# Nanobody substitutions against a protein-glutamate methylesterase/protein-glutamine glutaminase

Target, from Actinomycetota (possibly one domain of the protein): MVPKCRGRAAGAVTVLTVDDQDVFRTALRELIAATPGFEQAGEAASGAEAIERAAELEPDVVLLDVRMPGMDGIETARRLNRLARPPLVVLISLDPTAAPTTECGAATFVTKQELSTARLHAIWTAHDGGGRPS

Starting nanobody, numbered sequentially like the target: QVQLQESGGGLVQAGGSLRLSCAASGSISSFAVVGWYRQAPGKQREFVAISFGGQNFGAGSVKGRFTISRDNAKNTVYLQMNSLEPEDTAVYYCNVLHDGRTYWGQGTQVTVSA

Computed backbone of the complex, before any changes:
């Protein structure tokens, strides 16, 4: 018996998007809507909100901005990794040098300029291989 | 610090076309996200079109009719608006995301008459 997926849309990959800039959250919303098999679980404008929303919504993926006021994305990723059901964390930034140099629990880092529907799908496909049925 | 100046708005008959321009101070090639939003009287400001990562997205209400583009040499973002309808009447604002901040223009009025 296959476990019930999150929400009522079986098989959809759910994404929480986290960025302090409203216009980029809008861009991410459009990106996810254009990515087959993905749906928006919610949005957060800060690291603290992201942790609350992730615990509540249990998304499959978190797209997480590195540079945010207050709690940055690196610290947010560490805390998300400690949740009961940790999501796949993808760090994003305008600045390619913001990539983490130490373990923080994020699966990968992508610049905002390189983020695309194909890249998001590829990241999930690489991750999903570990959870595929035998 | 980025300053944005929209132009190209005006009065147009339904079915017509307009091209909005947004001139930016500073190099537009460095902007991660450029976009257009609009606000009709008594309504919330709404997304119209956004460009990032070499990808363009448009709101469902304008999909297929409006096209966002950039000209980096002229440091300008455009919105080509075709098949205009009275429901497209609004103040149109461009924006950019640069260095972690969102910058907005002053807006340009588009009025579509029946």
């Amino acid at each position: 018996m296959v476990p019930k997926c999150r929400g009522r849309a079986a098989g959809a990959v759910t994404v929480l998007t986290v960025d302090d800039q409203d216009v980029f959250r809008t861009a991410l919303r459009e990106l996810i809507a254009a990515t087959p098999g993905f749906e928006q679980a919610g949005e957060a404008a800060s690291g603290a909100e992201a942790i609350e929303r992730a615990a509540e919504l249990e998304p499959d993926v978190v797209l997480l901005d590195v540079r945010m006021p207050g709690m940055d994305g690196i610290e947010t990723a560490r805390r998300l990794n400690r949740l009961a059901r940790p999501p796949l964390v993808v760090l994003i930034s305008l600045d390619p040098t913001a990539a983490p140099t130490t373990e923080c629990g994020a699966a990968t880092f992508v610049t905002k300029q390189e983020l695309s529907t194909a890249r998001l799908h590829a990241i999930w496909t690489a991750h999903d291989g570990g959870g595929r049925p035998s | 610090q980025v300053q944005l100046q929209e132009s190209g708005g005006g009065l147009v008959q339904a079915g017509g076309s307009l091209r909005l321009s947004c001139a930016a101070s500073g190099s537009i090639s460095s902007f991660a996200v450029v976009g257009w939003y609009r606000q009709a009287p008594g309504k919330q400001r709404e997304f119209v079109a956004i460009s990032f990562g070499g990808q363009n997205f448009g709101a469902g209400s304008v999909k297929g009719r409006f096209t966002i583009s950039r000209d980096n040499a002229k440091n300008t973002v455009y919105l080509q608006m075709n098949s205009l309808e009275p429901e497209d009447t609004a103040v149109y604002y461009c924006n950019v995301l640069h260095d972690g901040r969102t910058y907005w223009g002053q807006g340009t009025q588009v009025t579509v008459s029946a």

Every structure and binding effect described here is a computer prediction, not a measurement.

## 1. What does G58A do?

It scores above the starting nanobody and becomes the current lead. Position 58 in CDR2 only grazes the target's E30, as glycine or as alanine, so contacts do not explain the gain. Alanine may help by making the backbone less flexible.

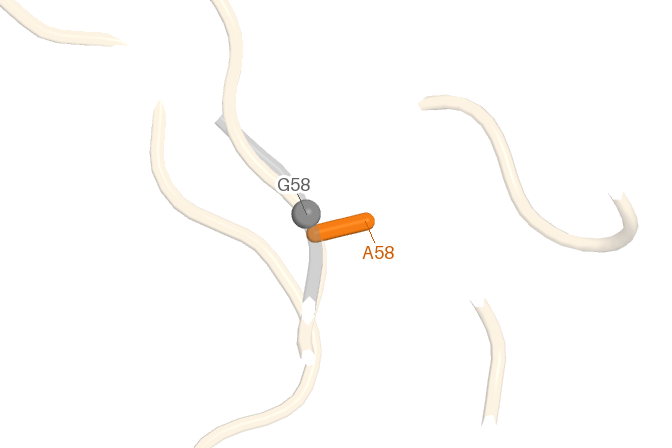
G58A, with the old residue gray and the new one orange; target residues, blue in these close-ups, are too distant to appear here. Only one of the repeated predictions is pictured each time, with dashes for its possible hydrogen bonds; the discussion ignores those that don't recur across predictions.

## 2. How does L97F fare?

The variant is inferior to the current lead by the score. In CDR3, leucine packs against the target's Q21 and F24, and the larger ring adds V23 and L94. The binder's F52 trades target L31 for L28 and K112, while its Y37 and T102 lose hydrogen bonds to target T26 and Q21. With these neighbours, the rearrangement may cost more than the ring gains.

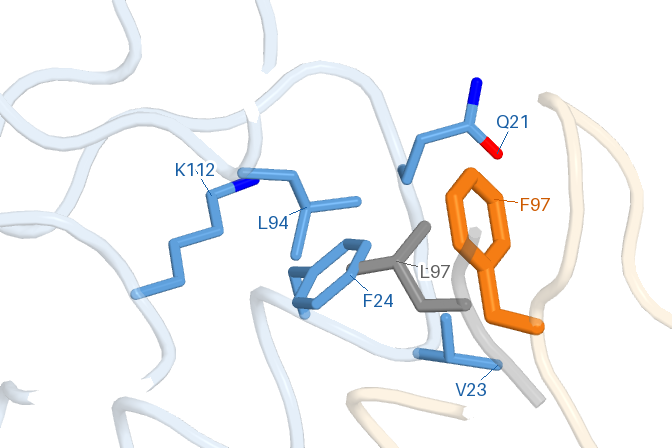
L97F with target residues Q21, V23, F24, L94 and K112.

## 3. What comes of L97H, D99F and G100L?

Together these CDR3 substitutions score far below the current lead. H97 hydrogen-bonds to the target's Q21 and reaches V23, but L100 lacks glycine's backbone bond to Q21, and the binder's Y37 loses its bond to target T26. F99 hardly meets the target, so two new hydrophobic side chains may be left with little to cover them.

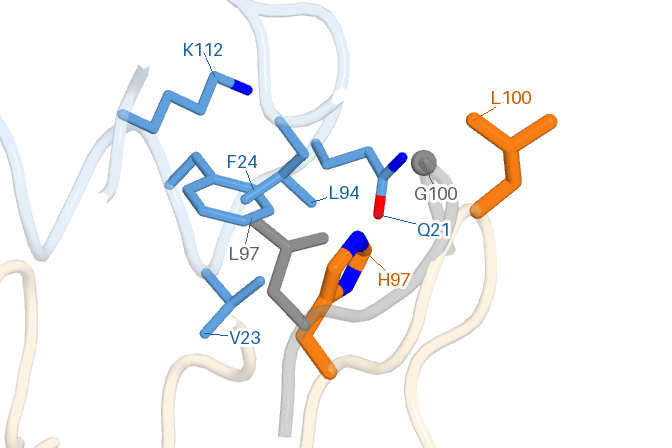
L97H and G100L with target residues Q21, V23, F24, L94 and K112.

## 4. What is the effect of T102K?

The variant scores far below the current lead. Threonine at this CDR3 position hydrogen-bonds to the target's Q21 and rests against V23. With lysine, no reliable binding arrangement is predicted. A long, charged side chain may fit poorly where the short one sat.

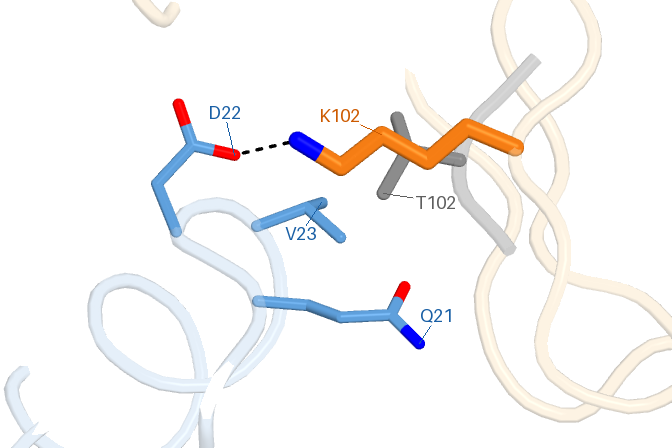
T102K with target residues Q21, D22 and V23.

## 5. How do F52Y, G100H and T102Y perform?

By the score, this variant is greatly inferior. In the current lead, F52 of CDR2 lies against the target's hydrophobic F24, A27 and L31, while G100 and T102 both bond to target Q21. The variant cannot be placed on the target with confidence. A buried hydroxyl at 52 or crowding in CDR3 could be responsible.

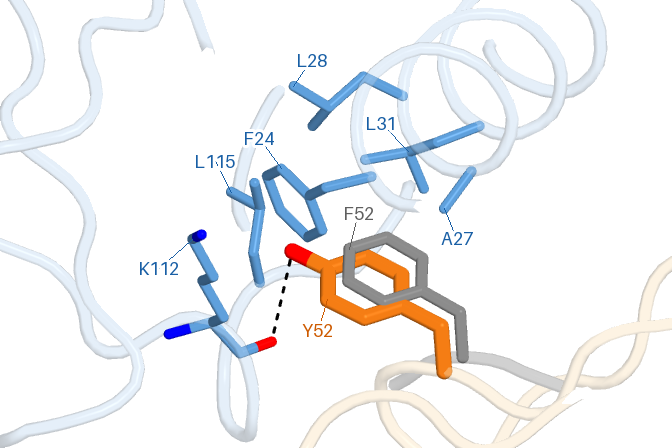
F52Y with target residues F24, A27, L28, L31, K112 and L115.

## 6. What happens with I50L, F57V and N95I?

The combination scores far below the current lead. L50 keeps the contacts with target T26 and A27, and I95 those with V23. In CDR2, however, F57 covered the target's E30, L31 and A34, and the smaller valine reaches only E30. The binder also loses F52's contact with target F24 and hydrogen bonds from Y37 and Q55. Reduced coverage of the helix is a plausible cause, though it is not isolated.

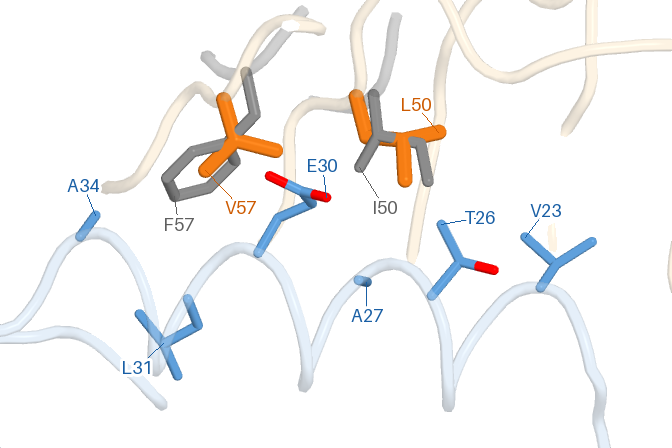
I50L and F57V with target residues V23, T26, A27, E30, L31 and A34.

## 7. Where do G53Q, F57Y and A58L leave the design?

They leave it far inferior by the score, and the modelled complex is too uncertain to interpret. All three enlarge CDR2 residues: G53 skirted the target's Q113 and L115, F57 covered E30, L31 and A34, and A58 grazed E30. The added bulk may disturb the loop.

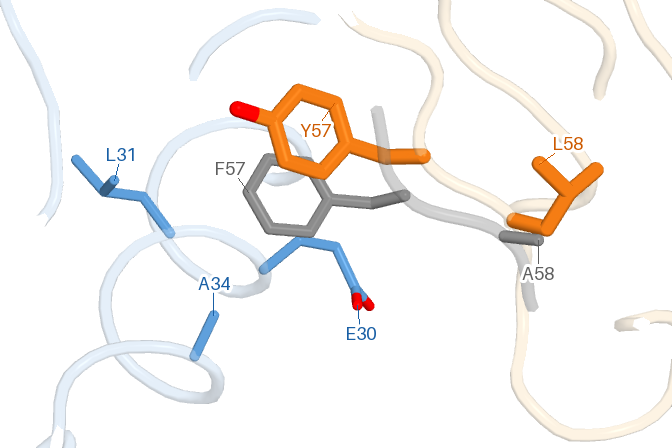
F57Y and A58L with target residues E30, L31 and A34.

## 8. What does G100D bring?

It scores about level with the current lead, which stays in place. Aspartate preserves this CDR3 position's backbone hydrogen bond to the target's Q21. It also lies against the target's positive R67 but close to the negative D65, so attraction and repulsion may cancel.

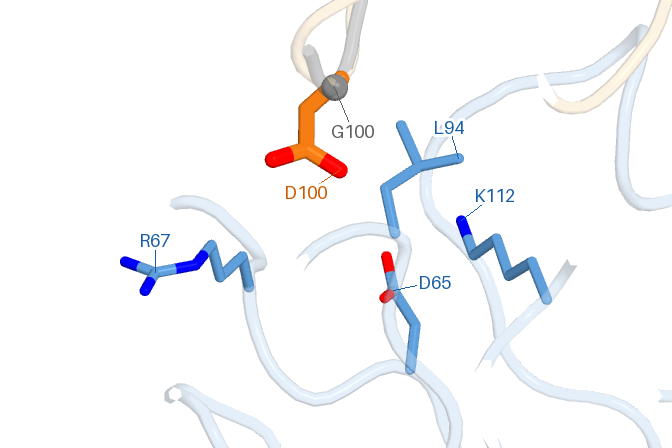
G100D with target residues D65, R67, L94 and K112.

## 9. How does Q55H compare?

Histidine is inferior to glutamine by the score. Both touch S116 and hydrogen-bond to the backbone of T117 on the target, and histidine additionally packs against T117. The contacts at this CDR2 position offer no clear reason for the decline.

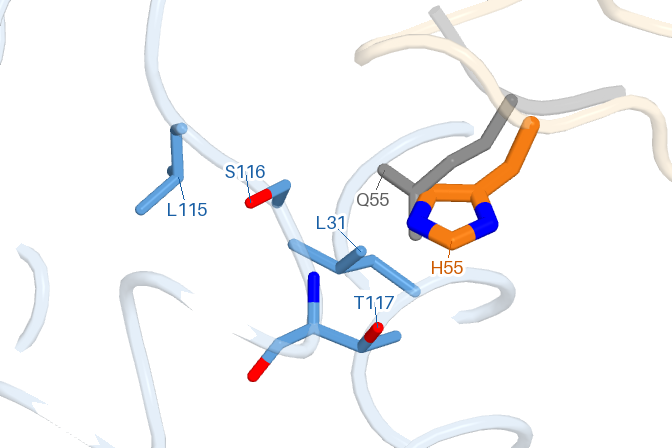
Q55H with target residues L31, L115, S116 and T117.

## 10. What follows from I50L, F52G and Q55R?

The variant scores far below the current lead, and the nanobody is predicted to sit differently. L50 moves from the target's T26 and A27 to A118 and H121, R55 leaves S116 and T117 for A34, and G52 only brushes P36. Removing the F52 ring may take away a hydrophobic anchor, although the other two substitutions could contribute.

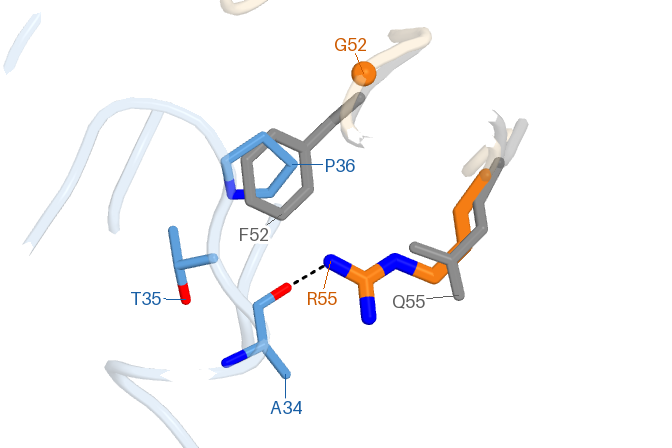
Q55R and F52G with target residues A34, T35 and P36, the old binder overlaid on the new pose.

## 11. What is the result of V33Y, I50L and L97F?

This variant is superior by the score and becomes the current lead. Y33 in CDR1 keeps valine's contacts with the target's V23 and F24, L50 stays on T26 and A27, and F97 spans Q21, V23, F24 and L94. The binder's F52 again shifts from target L31 to L28 and K112, while its A32 leaves target L94 and its Y37 loses the bond to T26.

L97F alone scored lower, so its partners matter. Perhaps two rings cover the hydrophobic V23 and F24 patch better than one, but the share due to L50 is unknown.

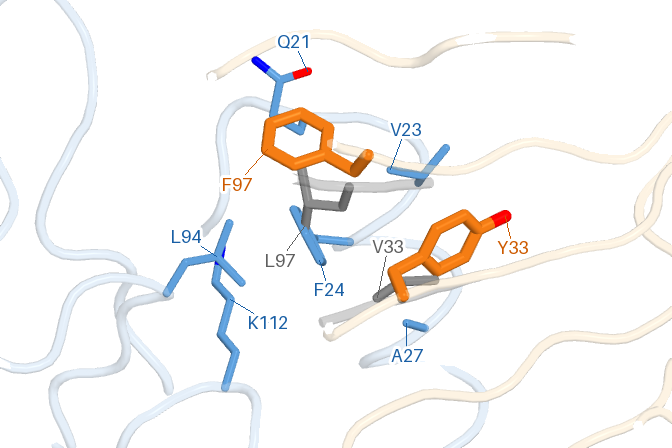
L97F and V33Y with target residues Q21, V23, F24, A27, L94 and K112.

## 12. How do L50I, G53N and G100N turn out?

They score far below the current lead. N53 gains hydrogen bonds to the target backbone at K112 and L115, but its neighbour F52 loses target L28 and K112. I50 gives up target T26, and N100 makes only glancing contacts. The new bonds may not repay the lost packing.

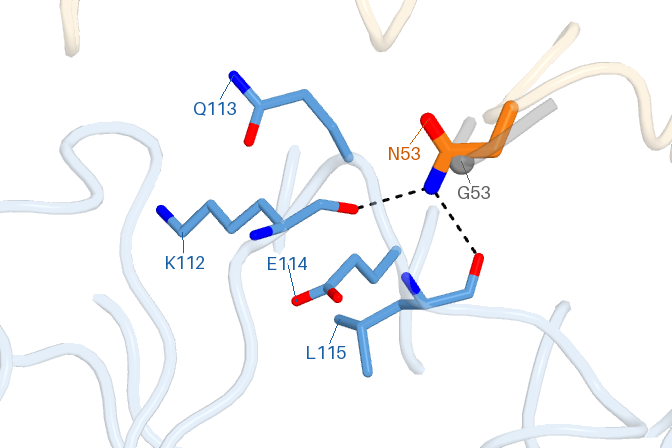
G53N with target residues K112, Q113, E114 and L115.

## 13. What do A32V, D99G and G100S change?

The variant scores above the current lead and replaces it. In CDR1, A32 touched only the target's Q113, whereas valine also reaches L94 and K112. The binder's Q55 gains a hydrogen bond to the backbone of target L115. Position 99 has no steady contact before or after, and 100 still just grazes target Q21. Fuller packing at 32 is a likely contributor, but the CDR3 substitutions could also help through loop shape or charge.

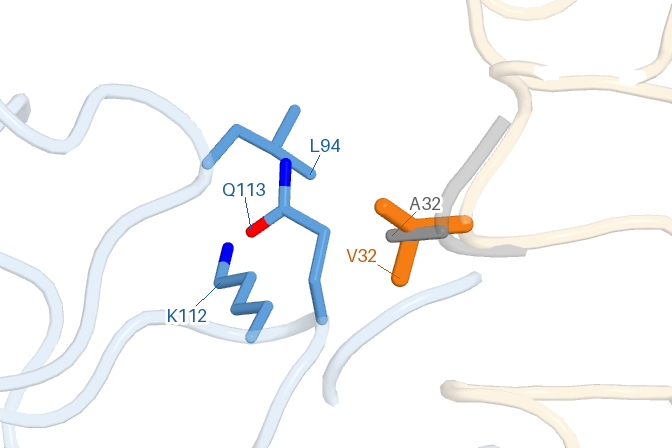
A32V with target residues L94, K112 and Q113.

## 14. How does the design respond to Y33L, L50I and F97L?

It becomes inferior to the current lead by the score. L33 adds the target's A27, I50 trades T26 for E30, and L97 loses V23. The binder's S100 and T102 gain hydrogen bonds to target Q21, while its F52 loses target L28. The two rings and L50 seem to be worth more, as a group, than those bonds.

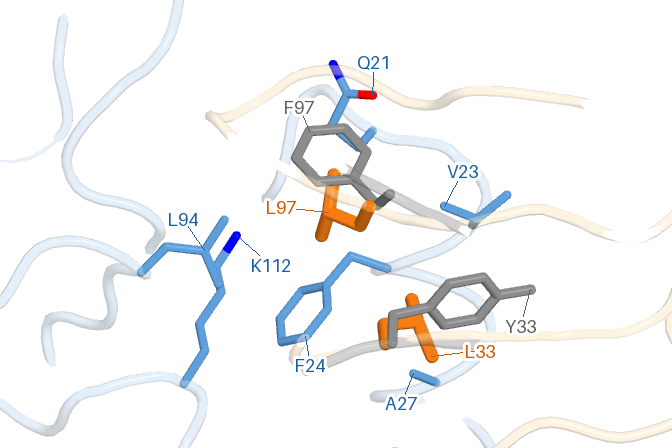
F97L and Y33L with target residues Q21, V23, F24, A27, L94 and K112.

## 15. What difference does V32L make?

Leucine scores below valine. It retains the target's L94, K112 and Q113 and extends to F24, but the binder's Y33 loses its own contact with F24. The longer side chain appears to displace a neighbour, which suggests that room here is limited.

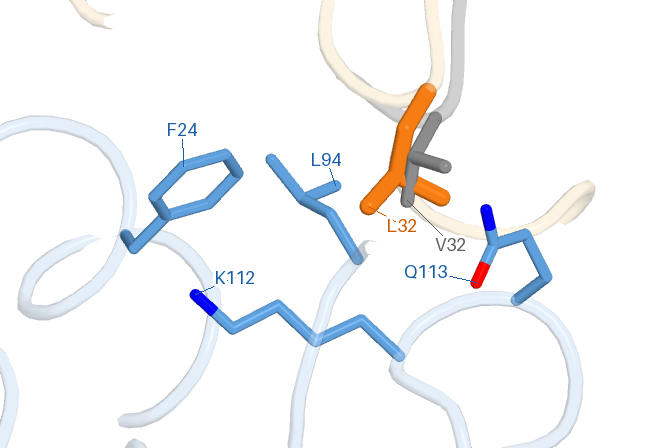
V32L with target residues F24, L94, K112 and Q113.

## 16. How do Q55E, A58Y and F97L score?

They score far below the current lead. E55 bonds to the target's T117 but no longer to the L115 backbone, possibly because glutamate lacks glutamine's hydrogen-bond donor. Y58 still hardly touches target E30, and L97 keeps only F24 of the ring's partners. The binder's Y33 also leaves F24. Bonds from its S100 and T102 to target Q21 return, apparently without offsetting the losses.

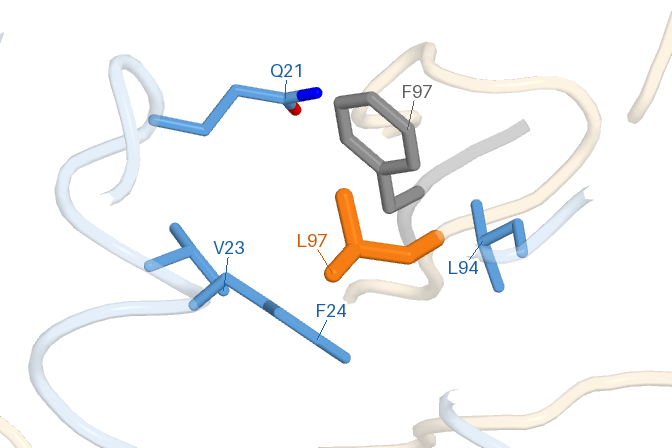
F97L with target residues Q21, V23, F24 and L94.

## 17. What do L50F, F52M and G53S produce?

The result is greatly inferior by the score. F50 trades the target's T26 for E30, and M52 holds F24 and A27 but loses L28 and K112. S53 hydrogen-bonds to the target backbone at K112, Q113 and L115, while the binder's Q55 loses its bonds to L115 and T117. As with asparagine at 53, new bonds accompany poorer packing at 52, though no single cause is isolated.

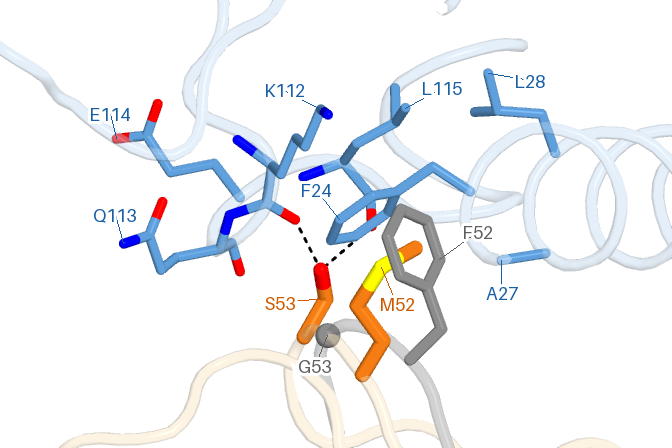
F52M and G53S with target residues F24, A27, L28, K112, Q113, E114 and L115.

## What does this target want from a binder?

The best design is variant 13, carrying A32V, V33Y, I50L, G58A, L97F, D99G and G100S. It scores far above the starting nanobody, with a confidently predicted interface.

Final sequence: QVQLQESGGGLVQAGGSLRLSCAASGSISSFVYVGWYRQAPGKQREFVALSFGGQNFAAGSVKGRFTISRDNAKNTVYLQMNSLEPEDTAVYYCNVFHGSRTYWGQGTQVTVSA

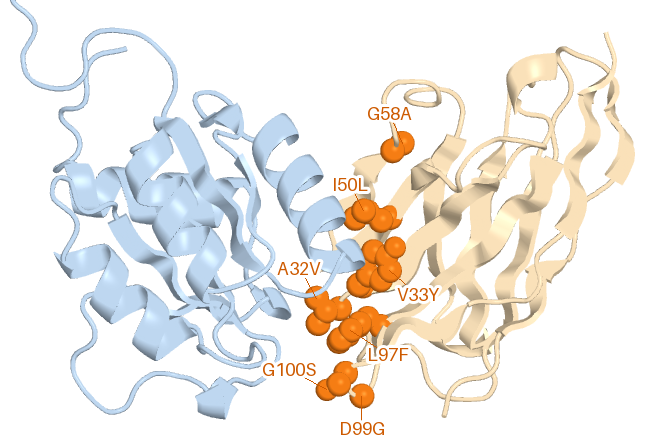
The final complex, with the target pale blue, the binder pale orange and side chains that differ from the start as orange spheres.

The predictions favor hydrophobic coverage of the target helix running from V23 to A34. The binder's Y33 and F97 share target V23 and F24, and F97 pays off only alongside V33Y and I50L. Binder F47 and L50 cover target T26, A27 and E30. Phenylalanine is favored at 52, against target F24, A27, L28 and K112, and at 57, against E30, L31 and A34, although replacements at both came only in combinations.

At the edges, the predictions favor a medium-sized valine at 32 beside target L94, K112 and Q113, a neutral glutamine at 55 bonding to the L115 and T117 backbone, and alanine at 58.

They argue against leucine at 32, histidine at 55 and lysine at 102. Every combination that replaced G53 or enlarged A58 also scores far lower. Extra hydrogen bonds are not favored when they come with a loss of hydrophobic packing.